Side-chain replacements in a minibinder against small nuclear ribonucleoprotein E

This site on eukaryotic small nuclear ribonucleoprotein E presents a mixed chemical problem. Hydrophobic side chains from a helix and neighboring strands lie beside polar backbone groups and acidic residues, so a binder must cover a greasy surface without leaving buried polar groups unpaired. All structures and binding outcomes described here come from computational prediction, not measurement.

Target sequence: MSSKVQRIMVQPITLIFRYLQQRSPVQIWLYEQLDTRIEGQIIGFDEFMNLVLDNAAEVNTKKGTRKEVGRILLKGDNITLIQSASGSMS

Starting binder, 65 residues: QSRREIFRKQIRNVLREILRERGLDSEENFKKLDELLEEEFEKNPDGFFEPFSFIEKLLSLIESQ

Predicted structure:
Amino acid sequence: MSSKVQRIMVQPITLIFRYLQQRSPVQIWLYEQLDTRIEGQIIGFDEFMNLVLDNAAEVNTKKGTRKEVGRILLKGDNITLIQSASGSMS
Amino acid sequence: QSRREIFRKQIRNVLREILRERGLDSEENFKKLDELLEEEFEKNPDGFFEPFSFIEKLLSLIESQ
Repeated sequence: MSSKVQRIMVQPITLIFRYLQQRSPVQIWLYEQLDTRIEGQIIGFDEFMNLVLDNAAEVNTKKGTRKEVGRILLKGDNITLIQSASGSMS
Repeated sequence: QSRREIFRKQIRNVLREILRERGLDSEENFKKLDELLEEEFEKNPDGFFEPFSFIEKLLSLIESQ
């Protein structure tokens, strides 16, 4: 039980560092907003996996709209998934 | 084994891996990393860790040698 949780904690921090090193924007899926995603660059994080994003935008995937929101804090409890925004090909 | 201790250990381990990938994994450089991390965590014990700023500071310190 506990060893599985520890592996999950290690992997998220390592993944965040790799996104930061690549200077790649990330796309973040929100727990309670399935049609809304946040894109931006991770510039900081804390021990609770709260994230500070810079140059952030709200993307509505159903309407296809994008709203720039600047620098924001995302509470770790609201984050479902973090992935590279470049995985979306145009 | 507090959440804070785990967090700080994980950051240290990832930063050591970054130094290894760049061929900068000497004992002297690991000592500089540990000292700089201790300074950072004392300055803002509850604050956000900002990797870009920290890594640039660390590499600058290593390259100035």

In the starting model, the binder's first helix lays Ile11, Val14 and Leu15 against target Phe17, while binder Arg3, Arg4 and Phe7 gather around target Glu47. A binder loop carrying Phe48 and Phe49 meets the target strands, and Pro51 and Phe52, which open the binder's third helix, reach target Leu20. Each trial modifies the parent sequence, meaning the best design up to that point.

(1) Phe49Tyr and Pro51Ala are introduced together. Binder Phe49 rests against target Phe17 and Phe45 and shares a backbone hydrogen bond with the latter, while Pro51 touches both rings and target Leu20. The variant is predicted to engage the target far less strongly than the parent sequence does, and is discarded. No reliable bound structure emerges. The added hydroxyl may be hard to accommodate, or losing the proline ring may loosen the packing, but the two effects cannot be separated.

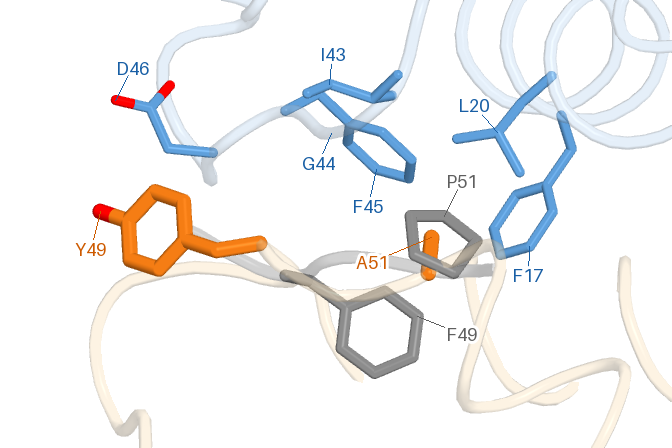
Phe49Tyr and Pro51Ala near target Phe17, Leu20 and Phe45, with old side chains in gray, new ones in orange and target residues in blue. Dashes in these pictures mark polar contacts in a single prediction; the discussion ignores those that don't recur across predictions.

(2) Val14His alters a first-helix contact with target Phe17, and Phe49Ile alters the loop residue that touches target Phe17 and Phe45. Relative to the parent sequence, the pair is predicted to disfavor complex formation strongly, and is not kept. The binder cannot be placed with confidence. A polar imidazole beside a phenyl ring and a β-branched residue in the loop are both plausible liabilities.

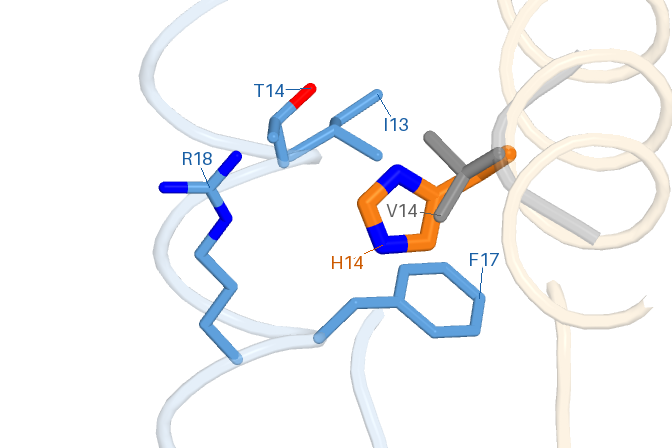
Val14His, with the variant laid onto the earlier design's pose, near target Ile13, Thr14, Phe17 and Arg18.

(3) Phe48Met is combined with Ile55Glu. Binder Phe48 spans target Phe45, Asp46, Asn50, Leu51, Val52 and Leu73, whereas Ile55 has no persistent target contact. Predicted binding holds about steady, and the parent sequence stays. Met48 retains these contacts except for Leu73, and Glu55 gains none. A flexible hydrophobic chain apparently serves at position 48 about as well as an aromatic ring.

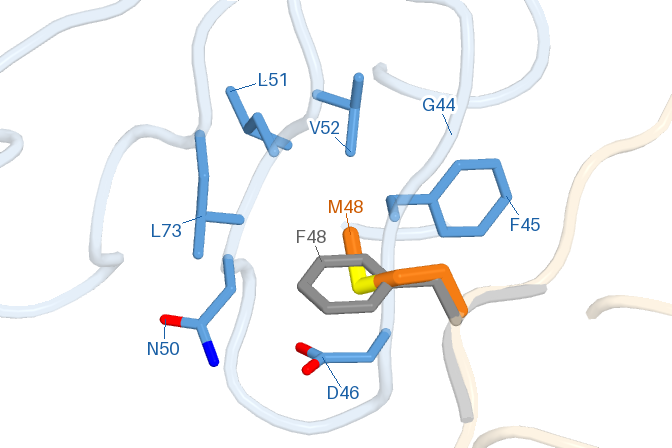
Phe48Met among target Phe45, Asp46, Asn50, Leu51, Val52 and Leu73.

(4) This trial makes Phe7Ile, Gly47Arg and Pro51Tyr. Binder Phe7 lies along target Phe45, Asp46 and Glu47, Gly47 grazes target Asp46, and Pro51 meets target Phe17, Leu20 and Phe45. The variant is computed to engage the target much less strongly than the parent sequence, and is dropped. Its bound arrangement is uncertain. Reduced packing at position 7, lost backbone freedom at 47 and crowding at 51 could each contribute.

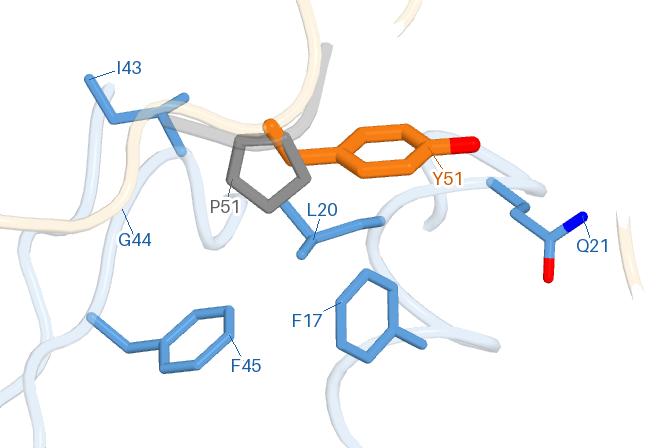
Pro51Tyr near target Phe17, Leu20, Gln21 and Phe45.

(5) Phe49Glu alone replaces the binder ring that contacts target Phe17 and Phe45. Relative to the parent sequence, it seems to disfavor modelled complex formation greatly, so Phe49 remains. No dependable pose is obtained. Glutamate has the same backbone groups for hydrogen bonding to target Phe45, which suggests that the side chain matters too: a carboxylate is costly to desolvate in hydrophobic surroundings, and the phenyl ring may help position the loop.

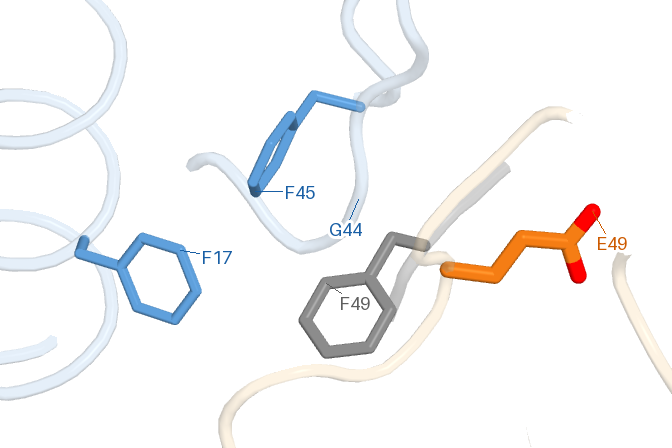
Phe49Glu beside target Phe17, Gly44 and Phe45.

(6) Phe7Thr, Ile18Ala and Phe49Leu are made together. Binder Phe7 covers target Phe45 through Glu47, Ile18 touches target Gln21, and Phe49 meets target Phe17 and Phe45. Predicted binding deteriorates sharply versus the parent sequence, and none of the replacements is kept. The new contacts cannot be assigned reliably. All three side chains shrink, so lost hydrophobic packing is a reasonable inference, although no single position can be blamed.

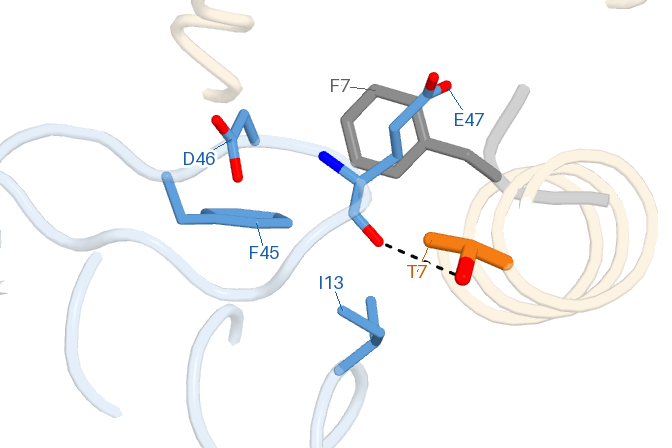
Phe7Thr near target Ile13, Phe45, Asp46 and Glu47.

(7) Arg4Trp changes a first-helix residue that lies against target Glu47 and forms a salt bridge with it. The variant is predicted to engage the target less strongly than the parent sequence, and Arg4 is retained. The model gives no trustworthy placement. Tryptophan cannot supply a positive charge to pair with the carboxylate, which probably accounts for the decline.

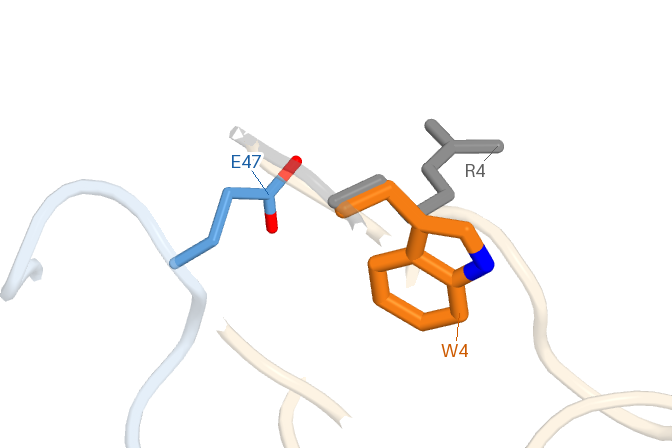
Arg4Trp beside target Glu47.

(8) Val14Ile is paired with Phe48Ile. Binder Val14 touches target Phe17, and binder Phe48 covers the strand surface that includes target Phe45, Val52 and Leu73. The pair is predicted to favor complex formation, and the variant becomes the parent sequence. Ile14 reaches target Thr14 as well as Phe17. Ile48 gains target Gly44, keeps Phe45, Asp46, Asn50 and Val52, and gives up Leu51 and Leu73. Elsewhere, binder Ile11 gains target Phe45, while Leu15 and Phe49 lose target Phe17. The interface may settle into a closer fit, but neither replacement can be credited alone.

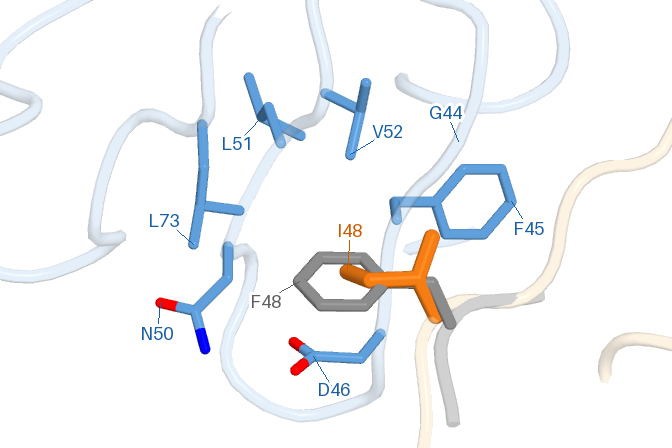
Phe48Ile near target Gly44, Phe45, Asp46, Asn50, Val52 and Leu73.

(9) Ile14Phe replaces the binder residue now touching target Thr14 and Phe17. Computed binding deteriorates versus the parent sequence, so Ile14 stays. Phe14 contacts target Phe17 and Gln21, and binder Glu21 gains a hydrogen bond to that glutamine. However, binder Arg4, Ile11 and Ile18 lose their packing against target Glu47, Phe45 and Phe17, respectively. The larger ring probably shifts the first helix at the expense of contacts along its length.

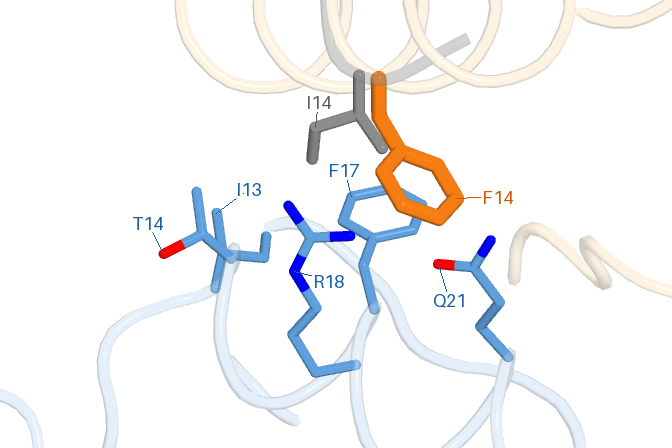
Ile14Phe near target Ile13, Thr14, Phe17 and Gln21.

(10) Glu50Tyr changes a binder loop residue that only brushes target Ile43 and Gly44. The variant is predicted to engage the target more strongly than the parent sequence, and is carried forward. Tyr50 lies against target Ile43, Gly44 and Val52, although binder Ile14 loses target Thr14. A flat ring likely suits this patch better than a carboxylate, since glycine leaves room to approach the strand and the neighboring side chains are aliphatic.

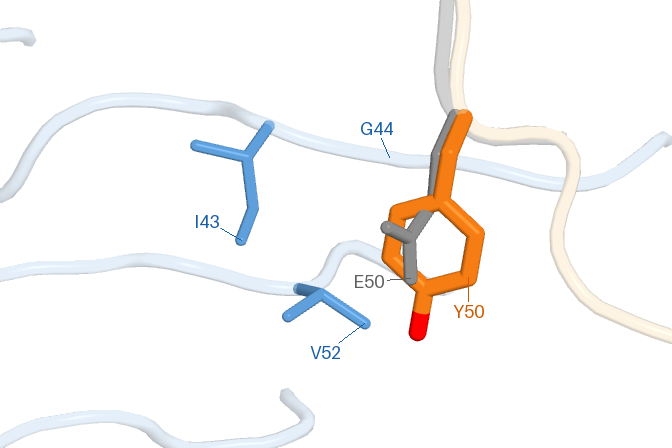
Glu50Tyr beside target Ile43, Gly44 and Val52.

(11) Ile11Ser alters a first-helix residue in contact with target Phe17 and Phe45. Relative to the parent sequence, it is expected to disfavor complex formation, and is set aside. Ser11 still touches Phe17 but no longer reaches Phe45. A small polar side chain presumably fills the space beside these target rings poorly.

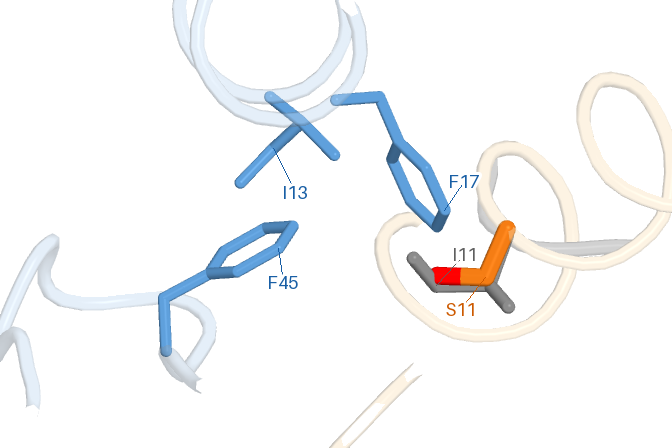
Ile11Ser near target Ile13, Phe17 and Phe45.

(12) Gln1Pro replaces the binder's N-terminal residue, which makes no lasting contact with the target. Predicted binding is essentially unchanged, and the parent sequence stands. Pro1 also stays clear of the interface, consistent with a terminus that contributes little.

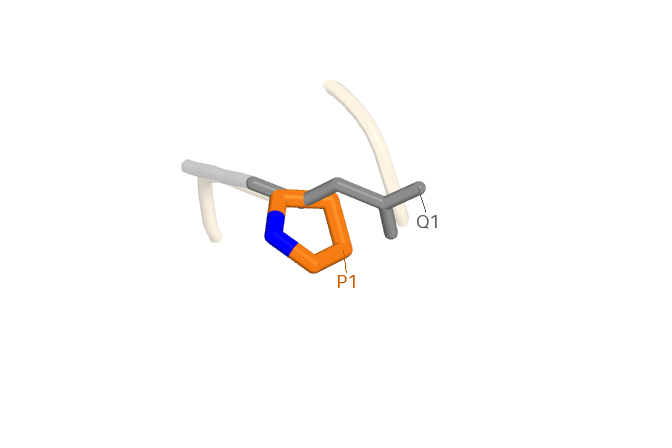
Gln1Pro, with no target residue close enough to be drawn.

(13) Ser53Pro falls near the start of the binder's third helix, where serine has no stable target contact. The variant is modelled as engaging the target more strongly than the parent sequence, and takes its place. Pro53 has no stable contact either, so contacts do not explain the gain. Proline is often tolerated in a helix's first turn, and here it might stiffen the segment next to the binding loop.

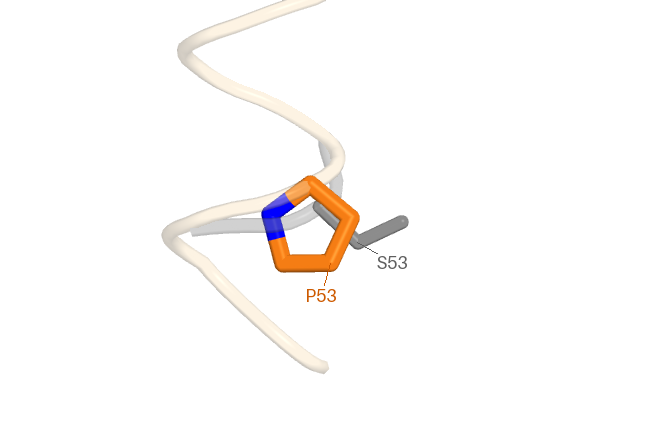
Ser53Pro, with no target residue near enough to show.

(14) Asp46Asn removes a charge from a binder loop residue with no regular partner on the target. Relative to the parent sequence, it seems to leave predicted complex formation unaffected, and is not adopted. Asn46 likewise finds no partner, and binder Ile55 loses a contact it has by now acquired with target Phe17. Neither change appears to matter much.

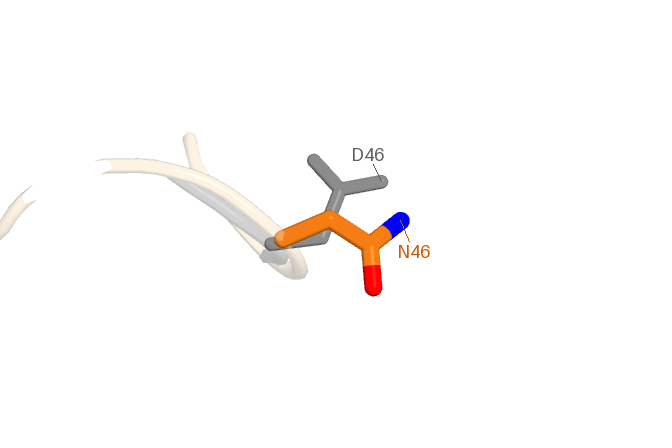
Binder Asp46Asn, with no target residue within drawing range.

(15) Leu61Glu changes a third-helix residue that lies away from the interface. Computed binding holds steady versus the parent sequence, which is retained. Glu61 also makes no sustained target contact, which probably explains why the charge is tolerated.

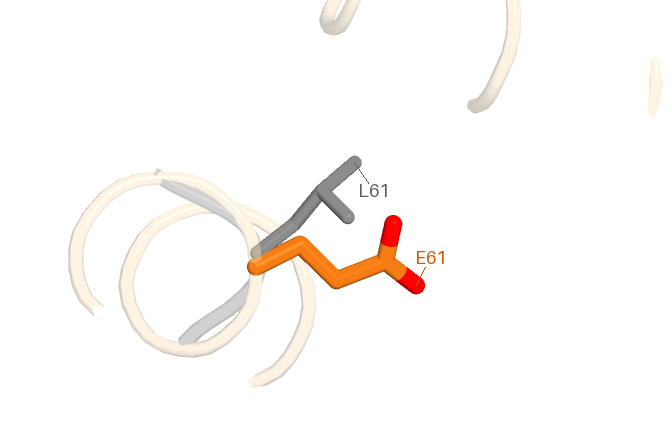
Leu61Glu, with no target residue close enough to appear.

(16) Arg3Pro, Ile18Val and Phe52Met are introduced together. Binder Arg3 touches target Glu47 and Phe48 and hydrogen-bonds to the Glu47 backbone, Ile18 meets target Phe17, and Phe52 meets target Leu20 and Arg23. The variant is predicted to engage the target more strongly, and becomes the parent sequence. Pro3 keeps only target Phe48, Val18 keeps Phe17, and Met52 keeps only Leu20, while binder Ile11 loses target Phe17. These thinner contacts do not account for the improvement. Proline may favor the start of the first helix, but its effect is not isolated.

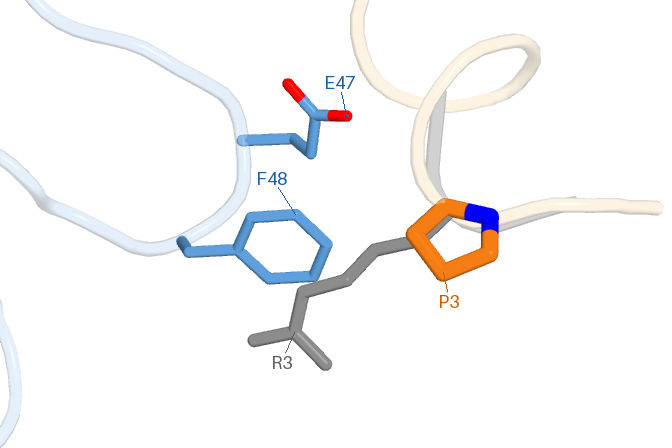
Arg3Pro beside target Glu47 and Phe48.

(17) Ile48Lys and Phe49Ser change adjacent binder loop residues. Ile48 covers target Gly44, Phe45, Asp46, Asn50 and Val52, and Phe49 now contacts the target only through its backbone hydrogen bond to Phe45. Relative to the parent sequence, the pair is predicted to disfavor complex formation severely, and is rejected. No credible pose results. Charge on the strand surface, loss of a ring that may support the loop, or both could be responsible.

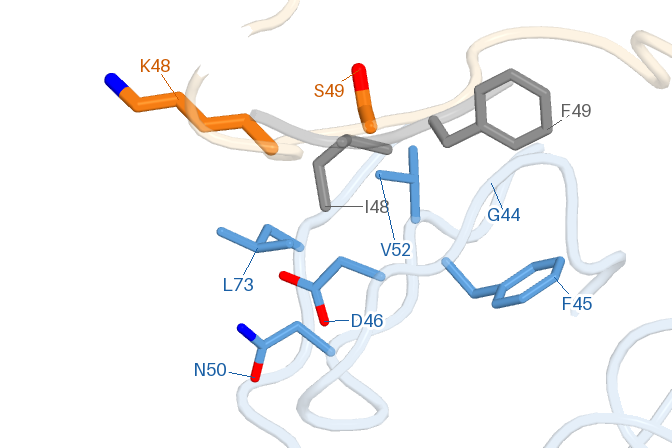
Ile48Lys and Phe49Ser near target Gly44, Phe45, Asp46, Asn50 and Val52.

(18) Ile11Met replaces a binder residue that now touches only target Phe45. Predicted binding stays about level with that of the parent sequence, so Ile11 remains. Met11 reaches both target Phe17 and Phe45, and binder Ile14 regains target Thr14, without evident benefit. Together with the serine result, this suggests that position 11 needs a hydrophobic chain long enough to reach Phe45.

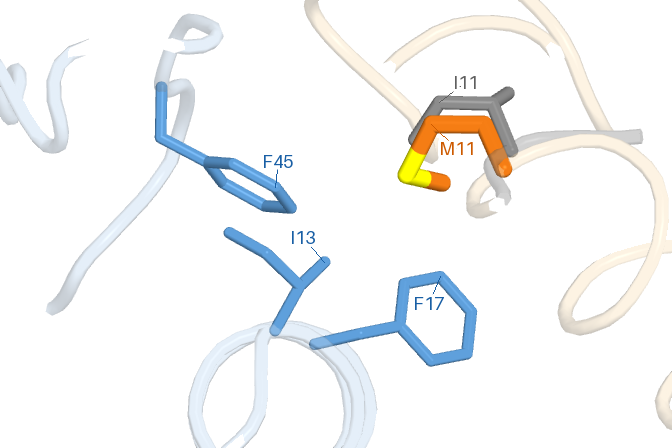
Ile11Met near target Ile13, Phe17 and Phe45.

The best design overall is that of trial 16, which carries Arg3Pro, Val14Ile, Ile18Val, Phe48Ile, Glu50Tyr, Phe52Met and Ser53Pro. Its predicted binding is far better than that of the starting design, and its interface is modelled with confidence.

Final sequence: QSPREIFRKQIRNILREVLRERGLDSEENFKKLDELLEEEFEKNPDGIFYPMPFIEKLLSLIESQ

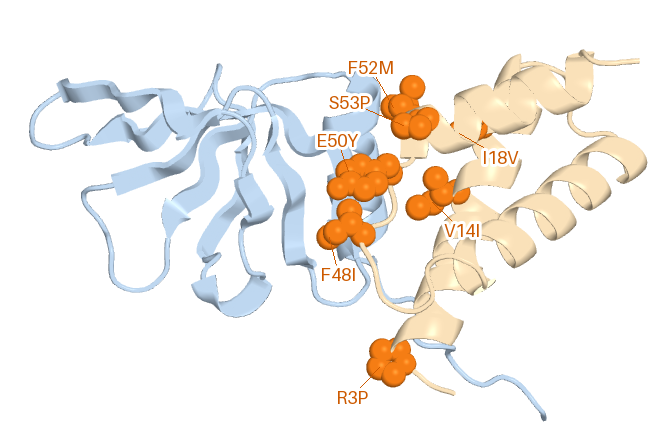
The whole final complex, with the target in pale blue, the binder in pale orange and side chains that differ from the start as orange spheres.

The predictions favor a binder loop that hydrogen-bonds to the backbone of target Phe45 and surrounds that bond with hydrophobic packing. Phenylalanine is preferred at binder position 49: every variant lacking it fares far worse, although only glutamate is tested alone. Position 48 accepts isoleucine, methionine or phenylalanine, and tyrosine at 50 covers target Ile43, Gly44 and Val52. Binder Pro51, seated against target Phe17, Leu20 and Phe45, appears worth preserving on the evidence of combined replacements, and proline at 53 helps without direct contact.

Along the binder's first helix, the predictions favor arginine at 4 opposite target Glu47, isoleucine or methionine at 11 against target Phe45, and a compact aliphatic residue at 14 against target Phe17. Keeping binder Phe7 is supported less directly. They argue against charge at 49, a small polar residue at 11, a bulky ring at 14 and giving up the salt bridge at 4.